Biochemist: The starting design is a nanobody with this sequence: EVQLVESGGGLVQAGGSLRLSCVASGINANLNAMAWYRQPPGNERDWVATIFGGITFYADSVKGRFTVSRDNAKNTLYLQMNSLEPEDTATYYCWDLDRAIWGQGTLVTVSS

Its target is a rhodanese domain-containing protein from Phycisphaerales: MNDRPALTDQGLPERYFLKEEWELTPRNVKAMLDAGEDFVLIDCRMEQEYQLVHIAGSTLHILQKIGDDLPDLVDDYADKKVVCYCHHGARSMQMTAILRDAGVPDTWAMAGGIDLWAIDIEPGMVRY

The predicted pose of the binder on its target:
């Protein structure tokens, strides 16, 4: 079901508790993209989800397969800001923890995932 | 908190069929985006099937033999496995894509 909740001034559903030590809002991420900030946007969903729809400029690193990629990701991104997103935020929270533990400390999860992005940032994007 | 419990595994002869169940329980449990994985003995977990948004996807190794479905009234995800082969022997897990949680697994053994 494609619910369209009321959003606060920060672009979050009214009952959403933002985890400030772990999450950025879609509006934060959009502002970073518009400003041309130097960061990496990771889509941590499954391949089939990515093929259906994804945020332009994102790179797919599937959560369930991150063990294969992790050494290279750490080498490449240790000094970079990284933002992870998934469908609604739970997988990206796990990916954030994995990357922080592995040596990418400036890693964040995008609150509400691509679904909230489709609601507030890119209306008309396919939702599922 | 949502929990996933698989059942329906067991011993079956090659060519046989089994239906696995994954029951989602807990406050706000739903089956919006779900997947099946399997872990053959001594190997990594392999993707089997995914269902989201009314769309289903299957690994090539199971296409035409396995079917994923769900019964939202019972909060139950199913995997119908037909024409089973010894290579299908594995512990089968359901995965909730949106909550990022695994079930405990159910063992399927296919004898020749």
């Amino acid at each position: 079901m494609n619910d369209r909740p009321a959003l606060t001034d920060q672009g979050l559903p009214e009952r959403y508790f933002l985890k400030e030590e772990w999450e950025l809002t879609p509006r934060n991420v959009k502002a970073m993209l518009d400003a041309g900030e130097d960061f990496v946007l990771i889509d941590c969903r499954m391949e089939q989800e990515y093929q259906l729809v994804h945020i332009a400029g994102s790179t797919l690193h599937i959560l369930q397969k991150i063990g294969d990629d992790l050494p290279d990701l750490v080498d490449d991104y240790a000094d970079k800001k990284v933002v992870c997103y998934c469908h609604h935020g739970a997988r990206s929270m796990q990916m954030t923890a994995i990357l922080r533990d592995a040596g990418v400390p400036d890693t964040w999860a995008m609150a509400g995932g691509i679904d909230l992005w489709a609601i507030d940032i890119e209306p008309g994007m396919v939702r599922y | 908190e949502v929990q996933l419990v698989e059942s329906g595994g067991g011993l079956v002869q090659a060519g046989g069929s089994l239906r696995l169940s994954c029951v989602a329980s807990g406050i706000n449990a739903n089956l919006n985006a779900m997947a099946w994985y399997r872990q053959p003995p001594g190997n990594e977990r392999d993707w089997v099937a995914t269902i989201f948004g009314g769309i289903t996807f299957y690994a090539d190794s199971v296409k035409g033999r396995f079917t994923v479905s769900r019964d939202n009234a019972k909060n139950t995800l199913y995997l119908q496995m037909n024409s089973l082969e010894p290579e299908d022997t594995a512990t089968y897990y359901c995965w909730d894509l949106d909550r990022a949680i695994w079930g405990q697994g159910t063992l399927v053994t296919v004898s020749s």

How does the nanobody sit, numbering each chain sequentially?

Structural biologist: Its CDR3 lies against target Met46, Glu49, Gln64, His87, His88, Ala90, Arg91 and Gln94. CDR2 covers target Gln48, Glu49, Leu52 and Tyr128, while framework residues Tyr37 and Trp47 both reach target Met46. All the structures and effects here are model predictions, untested by experiment.

Biochemist: Binder Asn28 in CDR1 has no stable contact, and Phe57 in CDR2 rests on target Gln48. Would you expect Asn28→Gly with Phe57→Tyr to help?

Structural biologist: Yes, it should help, and this becomes the parent sequence. Gly28 makes no lasting contact and Tyr57 still rests on target Gln48, so the contacts don't explain the gain.

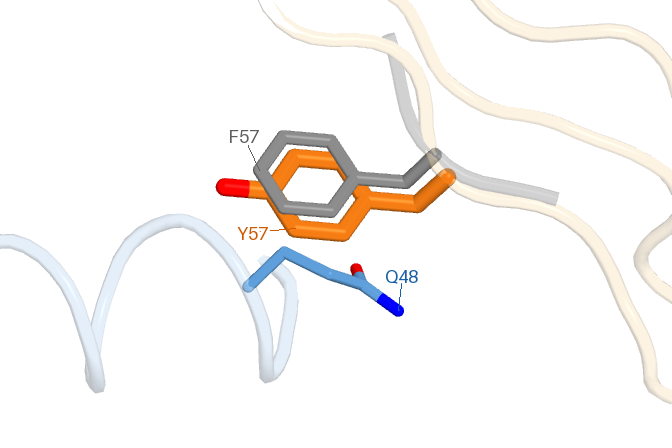
Phe57→Tyr beside target Gln48, with the old side chain gray, the new one orange and target residues blue. These views use one predicted model apiece and draw its polar contacts as dashes; the text follows the consensus of the predictions, so the two can differ.

Biochemist: Binder Asn32 in CDR1 has no regular partner, while Phe52 in CDR2 meets target Gln48, Glu49 and Tyr128. Rate Asn32→Asp with Phe52→Leu: helps, hurts or neutral?

Structural biologist: It is predicted to hurt badly. Binder Leu52 keeps those neighbors and Asp32 finds none, leaving no visible cause.

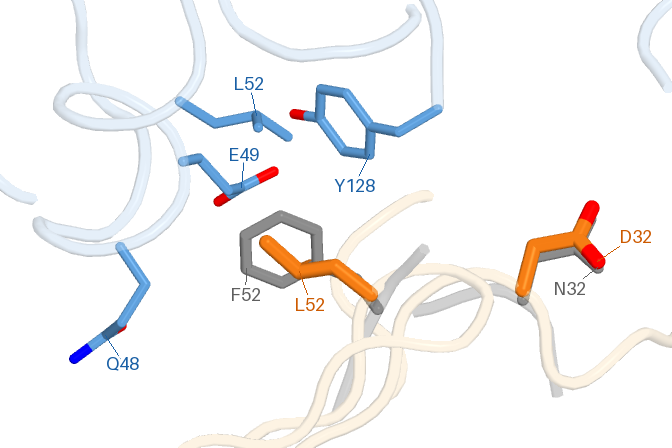
Phe52→Leu and Asn32→Asp with target Gln48, Glu49, Leu52 and Tyr128.

Biochemist: Binder Ala100 in CDR3 touches target Ala90 and Arg91, and its backbone hydrogen-bonds to Gln94. How does Ala100→Ile, together with Phe52→Leu, change affinity?

Structural biologist: It probably raises it, and both mutations carry forward. Ile100 lies against target Ala90, Arg91 and Gln94, and binder Leu52 adds target Leu52. Binder Thr50 now meets target Gln48, and Asp98 forms a salt bridge with target Arg91, though close to the like-charged Glu49. Better nonpolar packing and that ion pair may explain it, but neither mutation can take sole credit.

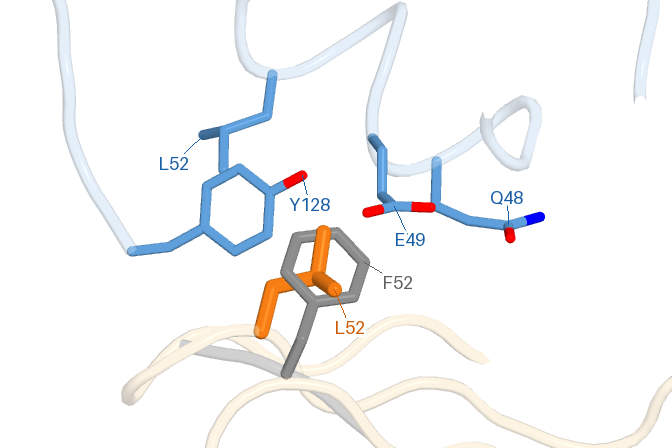
Phe52→Leu among target Gln48, Glu49, Leu52 and Tyr128.

Biochemist: Binder Leu52 sits in that patch, and Ile55 in CDR2 grazes target Leu52. Does Leu52→Tyr with Ile55→Met bind more tightly or more loosely than the parent sequence?

Structural biologist: Much more loosely, by prediction, with no reliable placement on the target. Tyrosine may be too bulky or polar there, though methionine could also be responsible.

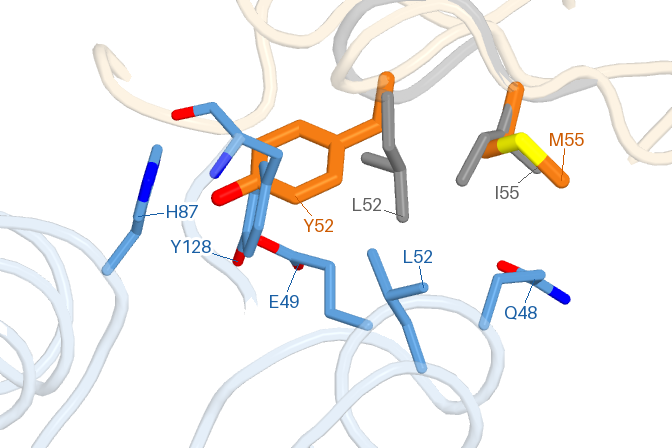
Leu52→Tyr and Ile55→Met overlaid on the earlier pose, with target Gln48, Glu49, Leu52, His87 and Tyr128.

Biochemist: Binder Leu97 in CDR3 contacts target Met46 and Glu49, with a backbone hydrogen bond to Arg91. Tell me whether Leu97→Phe, plus Ile55→Gln at the edge of target Leu52, affects binding.

Structural biologist: It seems to: predicted binding weakens sharply, and the pose becomes uncertain. A rigid ring may not fit leucine's space, and glutamine is a poor partner for a hydrophobic surface.

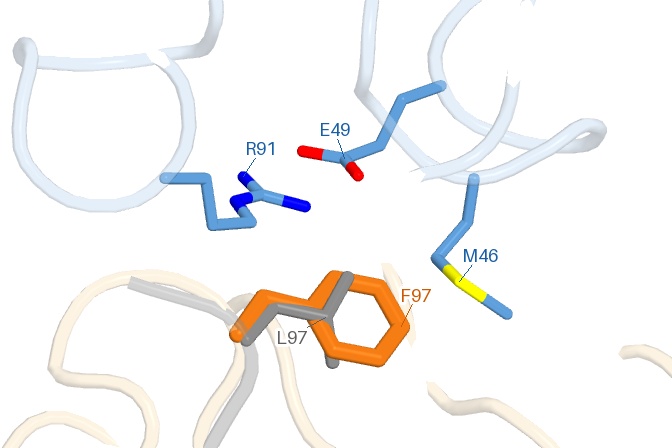
Leu97→Phe near target Met46, Glu49 and Arg91.

Biochemist: Binder Gly53 in CDR2 just brushes target Tyr128. Would Gly53→Ala, with Leu97→Ile beside target Met46 and Glu49, be a gain or a loss?

Structural biologist: A large predicted loss. Ala53 settles against target Tyr128, while Ile97 keeps Met46 and the hydrogen bond to Arg91 but loses Glu49. Either change could be the cause.

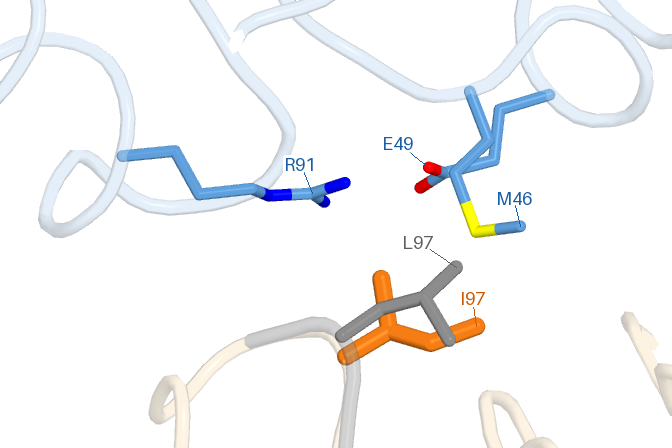
Leu97→Ile near target Met46, Glu49 and Arg91.

Biochemist: Binder Leu52 spans target Gln48 to Tyr128, and Ile100 covers target Ala90, Arg91 and Gln94. Should Leu52→Ile with Ile100→Pro help?

Structural biologist: No, it should hinder engagement severely. Both keep their partners, so the contacts offer little explanation. Proline could strain CDR3, or isoleucine's branching near the backbone could suit CDR2 poorly.

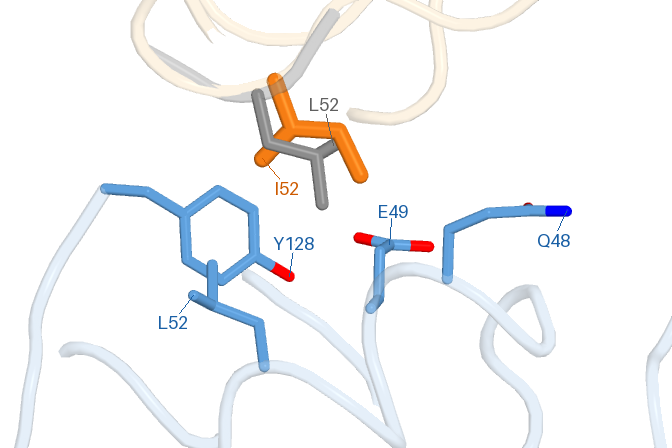
Leu52→Ile among target Gln48, Glu49, Leu52 and Tyr128.

Biochemist: Binder Trp95 in CDR3 leans on target Gln64, Leu97 on Met46 and Glu49, and Ile55 faintly on Leu52. How do you rate Ile55→Leu, Trp95→Tyr and Leu97→Glu together?

Structural biologist: They hurt greatly in the prediction, which finds no convincing pose. Glu97 would put a negative charge beside target Glu49, making it a plausible suspect.

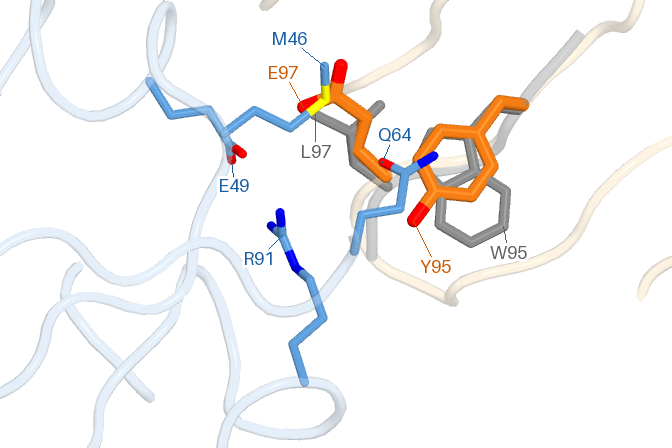
Leu97→Glu and Trp95→Tyr overlaid on the earlier pose, with target Met46, Glu49, Gln64 and Arg91.

Biochemist: Binder Asp98 in CDR3 hydrogen-bonds to target His87, touches His88 and pairs with Arg91. Binder Tyr57 and Trp95 cover target Gln48 and Gln64, respectively. What do Tyr57→Ile, Trp95→Asn and Asp98→Ser do to affinity?

Structural biologist: They probably lower it steeply, and the binder has no dependable position. Losing the aromatic surfaces and the salt bridge's charge at once may remove too much support.

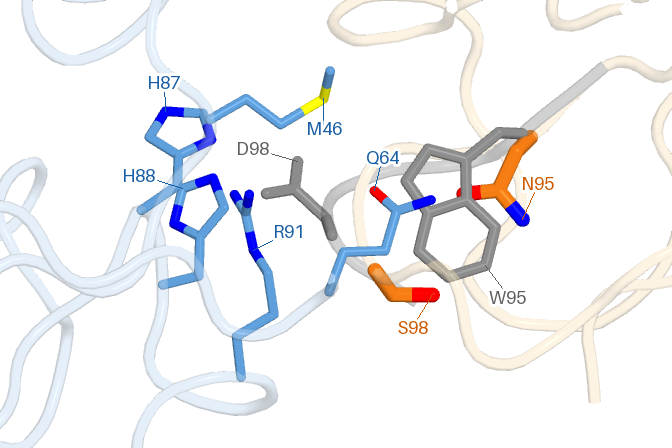
Asp98→Ser and Trp95→Asn overlaid on the earlier pose, with target Met46, Gln64, His87, His88 and Arg91.

Biochemist: In CDR2, Thr50 hydrogen-bonds to target Gln48, which binder Leu52 and Tyr57 also touch. Is binding tighter or looser with Thr50→Ala, Leu52→Tyr and Tyr57→Trp?

Structural biologist: Far looser, the prediction says, with no trustworthy pose. Alanine cannot make that side-chain hydrogen bond, and the larger rings may crowd target Gln48.

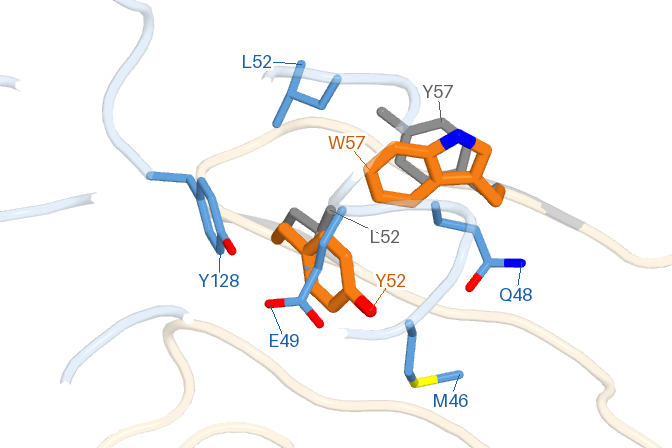
Leu52→Tyr and Tyr57→Trp overlaid on the earlier pose, with target Met46, Gln48, Glu49, Leu52 and Tyr128.

Biochemist: Binder Asn32 still lacks a partner, Tyr57 meets target Gln48, and Trp95 meets target Gln64. Do Asn32→Asp, Tyr57→Phe and Trp95→Phe affect binding?

Structural biologist: They seem to: predicted binding improves, giving a new parent sequence. Phe57 keeps target Gln48 and, along with binder Ile55, closes onto target Leu52. Phe95 retains target Gln64, and Asp32 skims target Tyr128. Smaller, nonpolar rings may seat better. Asp32 and binder Leu52 are now both carried, so their poor showing in round two apparently depends on context.

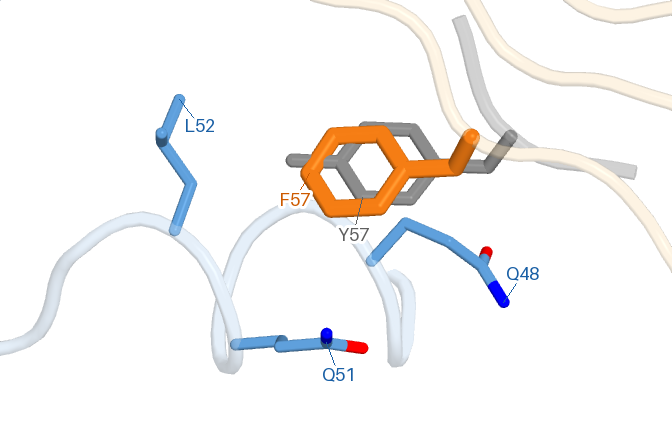
Tyr57→Phe beside target Gln48, Gln51 and Leu52.

Biochemist: Binder Ile100 now contacts target Leu63, Gln64 and Arg91, while Leu97 and Asp98 keep their bonds to that arginine. Are Leu97→Arg, Asp98→Asn and Ile100→Met a gain or a loss?

Structural biologist: A heavy predicted loss, with no credible docking. Removing an acid and adding a base near target Arg91 could turn attraction into repulsion.

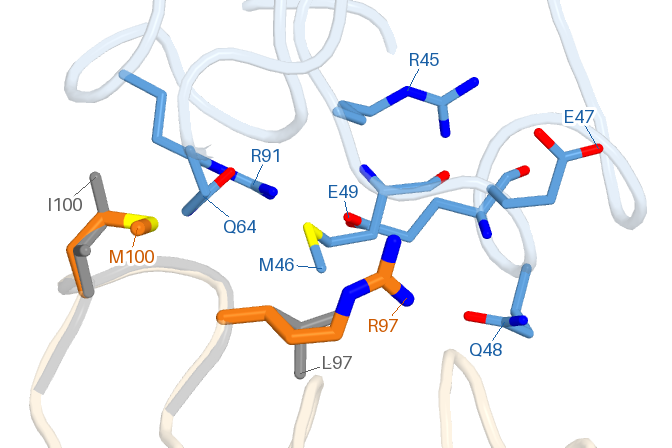
Leu97→Arg and Ile100→Met overlaid on the earlier pose, with target Arg45, Met46, Glu47, Gln48, Glu49, Gln64 and Arg91.

Biochemist: Binder Phe57 covers target Gln48 and Leu52, and Ile100 adjoins target Leu63. Would you expect Phe57→Thr with Ile100→Gln to help?

Structural biologist: No, it should hinder engagement. Thr57 hardly reaches target Gln48 and misses Leu52, while Gln100 keeps target Leu63 and Arg91 but loses Gln64. Both mutations give up nonpolar surface, which likely matters beside those leucines.

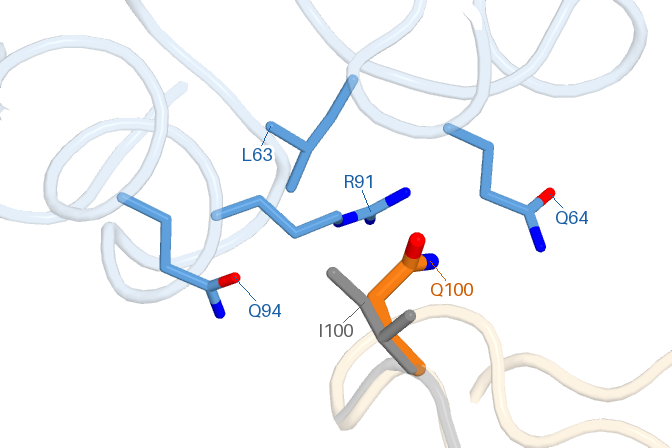
Ile100→Gln with target Leu63, Gln64, Arg91 and Gln94.

Biochemist: With binder Phe57 on that same patch and Phe95 on target Gln64, how would you rate Phe57→Tyr plus Phe95→Trp?

Structural biologist: It is predicted to hurt a great deal. Tyr57 loses target Leu52, and Trp95 only grazes target Gln64. This undoes round eleven except for Asp32, suggesting that the phenylalanines, singly or together, matter to that gain.

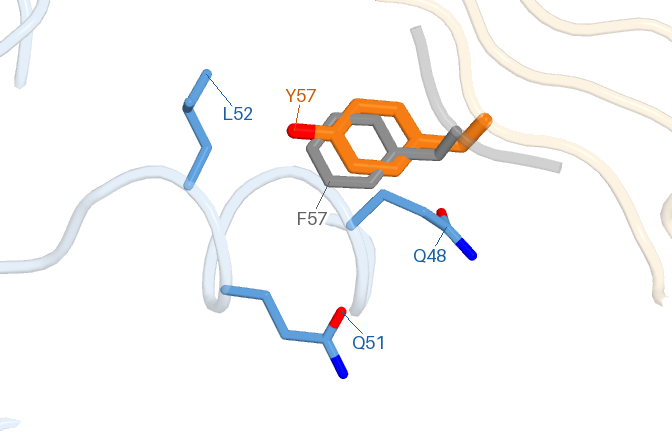
Phe57→Tyr beside target Gln48, Gln51 and Leu52.

Biochemist: Binder Ala33 in CDR1 rests against target Tyr128. How does Ala33→Ser, with Phe95→Trp at target Gln64, change affinity?

Structural biologist: It probably lowers it greatly. Ser33 only brushes target His87 and Tyr128, while Trp95 keeps Gln64. The looser contact with the tyrosine may contribute, but tryptophan is also common to this loss and the previous one.

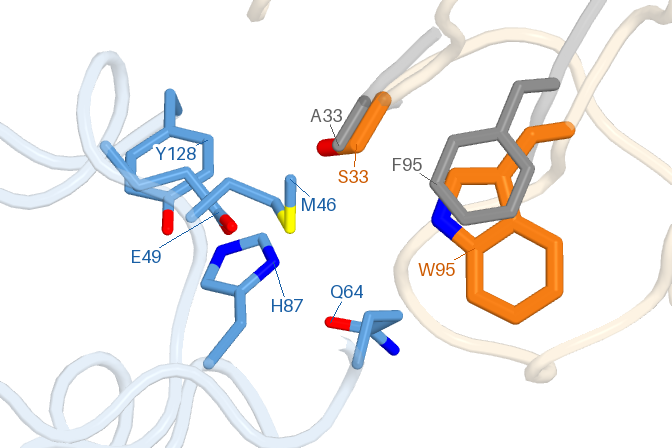
Phe95→Trp and Ala33→Ser with target Met46, Glu49, Gln64, His87 and Tyr128.

Biochemist: Binder Gly53 skims target Tyr128, and Leu97 lies on target Met46 and Glu49. Does Gly53→Ser with Leu97→Ile bind more tightly or more loosely?

Structural biologist: Neither; it is predicted to bind about as well, and the parent sequence stays. Ser53 gains a firmer hold on target Tyr128, while Ile97 makes only glancing contact with target Met46, Glu49 and Arg91. These may offset each other. Round six differs in both residue 53 and background, so isoleucine need not always be costly.

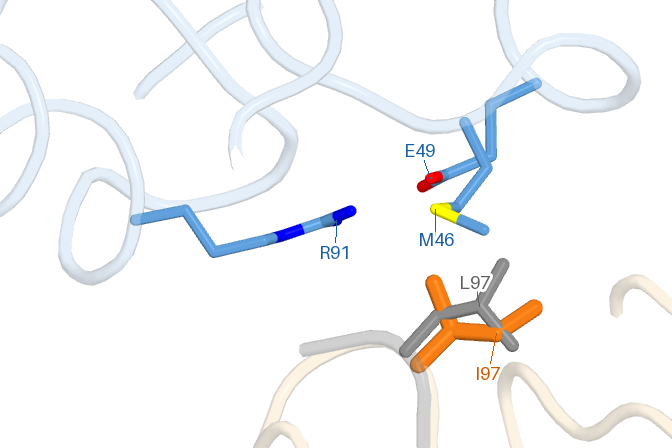
Leu97→Ile near target Met46, Glu49 and Arg91.

Biochemist: Binder Leu52 touches target Glu49, Leu52 and Tyr128, Phe95 touches Gln64, and Ile100 touches Leu63, Gln64 and Arg91. Do Leu52→Phe, Phe95→Trp and Ile100→Leu affect binding?

Structural biologist: They appear to: modelled binding weakens drastically. Phe52 adds target Gln48, but binder Ala33, Thr50 and Phe57 each lose a partner. Trp95 scarcely meets target Gln64, and Leu100 trades target Leu63 and Gln64 for Ala90 and Gln94. The larger rings may unseat their neighbors.

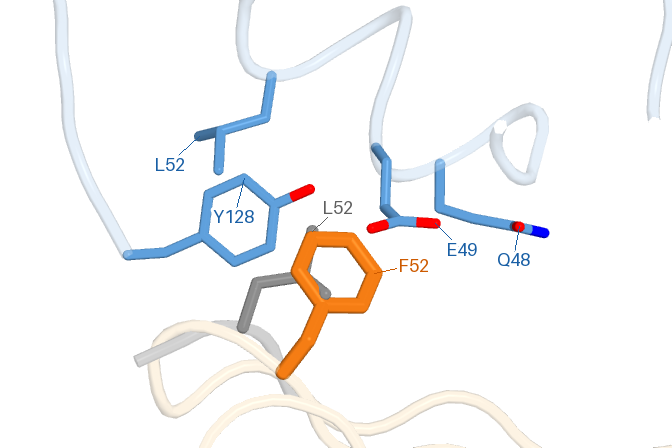
Leu52→Phe among target Gln48, Glu49, Leu52 and Tyr128.

Biochemist: Binder Asp32 touches target Tyr128 lightly, and Ala33 more firmly. Is Asp32→His with Ala33→Leu a gain or a loss?

Structural biologist: A large computed loss. Both press on target Tyr128, with His32 also reaching target Met1 and Leu33 reaching His87. However, CDR2 loses contacts with target Gln48 and Leu52, so extra bulk in CDR1 may lever it away.

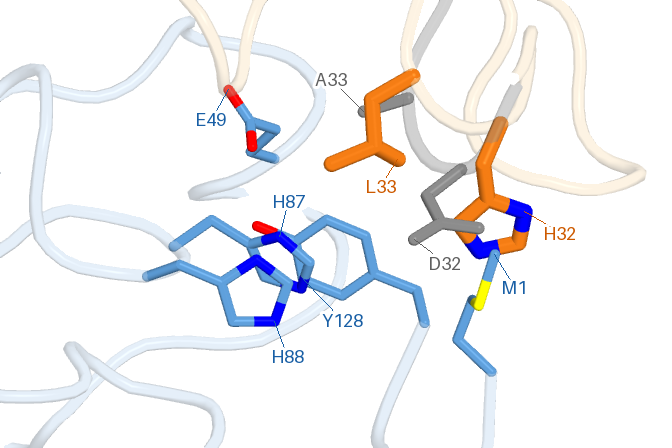
Ala33→Leu and Asp32→His with target Met1, Glu49, His87, His88 and Tyr128.

Biochemist: Binder Leu52 and Leu97 both meet target Glu49, from the Tyr128 and Met46 sides respectively. Should Leu52→Ile with Leu97→Val help?

Structural biologist: No, it should hinder engagement severely, and the pose shifts. Ile52 keeps only target Tyr128, while Val97 touches target Met46 and Arg91. Neither reaches target Glu49, and new hydrogen bonds elsewhere apparently don't compensate. Leucine's shape may fill these spaces better.

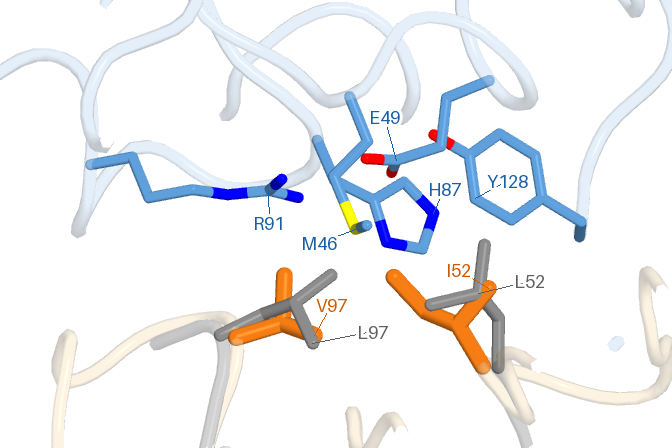
Leu52→Ile and Leu97→Val, with the old binder overlaid on the new pose and target Met46, Glu49, His87, Arg91 and Tyr128 drawn.

Biochemist: Which design comes out best overall?

Structural biologist: The one from round eleven, predicted to bind far better than the start, with a confidently modelled interface. It carries Asn28→Gly, Asn32→Asp, Phe52→Leu, Trp95→Phe and Ala100→Ile, with position 57 back to phenylalanine.

Its sequence is: EVQLVESGGGLVQAGGSLRLSCVASGIGANLDAMAWYRQPPGNERDWVATILGGITFYADSVKGRFTVSRDNAKNTLYLQMNSLEPEDTATYYCFDLDRIIWGQGTLVTVSS

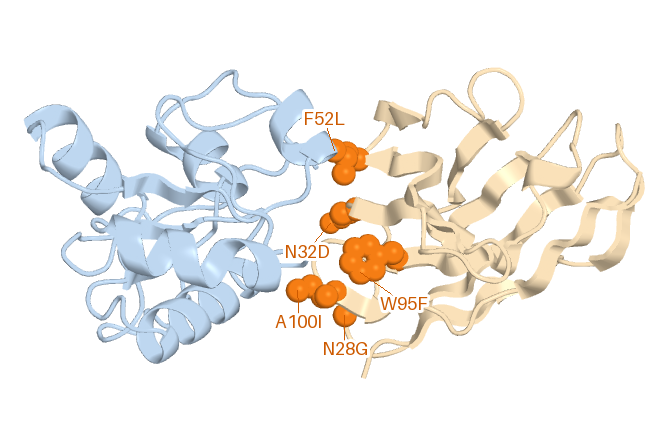
The whole final complex, with the target pale blue, the binder pale orange and side chains that differ from the start as orange spheres.

Biochemist: What does this target want from a binder?

Structural biologist: The predictions favor snug nonpolar packing around a charged anchor. In CDR2, that means Leu52 against target Glu49, Leu52 and Tyr128, Phe57 across target Gln48 and Leu52, and Thr50 and Ile55 in support. In CDR1, small Ala33 suits target Tyr128. In CDR3, they favor Phe95 on target Gln64, Leu97 on Met46 and Glu49, and Ile100 by Leu63 and Arg91, with acidic Asp98 engaging target His87 and Arg91.

They disfavor variants with bulk at binder positions 32 and 33, tyrosine or isoleucine at 52, a small polar residue at 57, a return to tryptophan at 95, charge at 97, no acid at 98, or proline or glutamine at 100. Every round combines mutations, so these individual preferences remain inferences.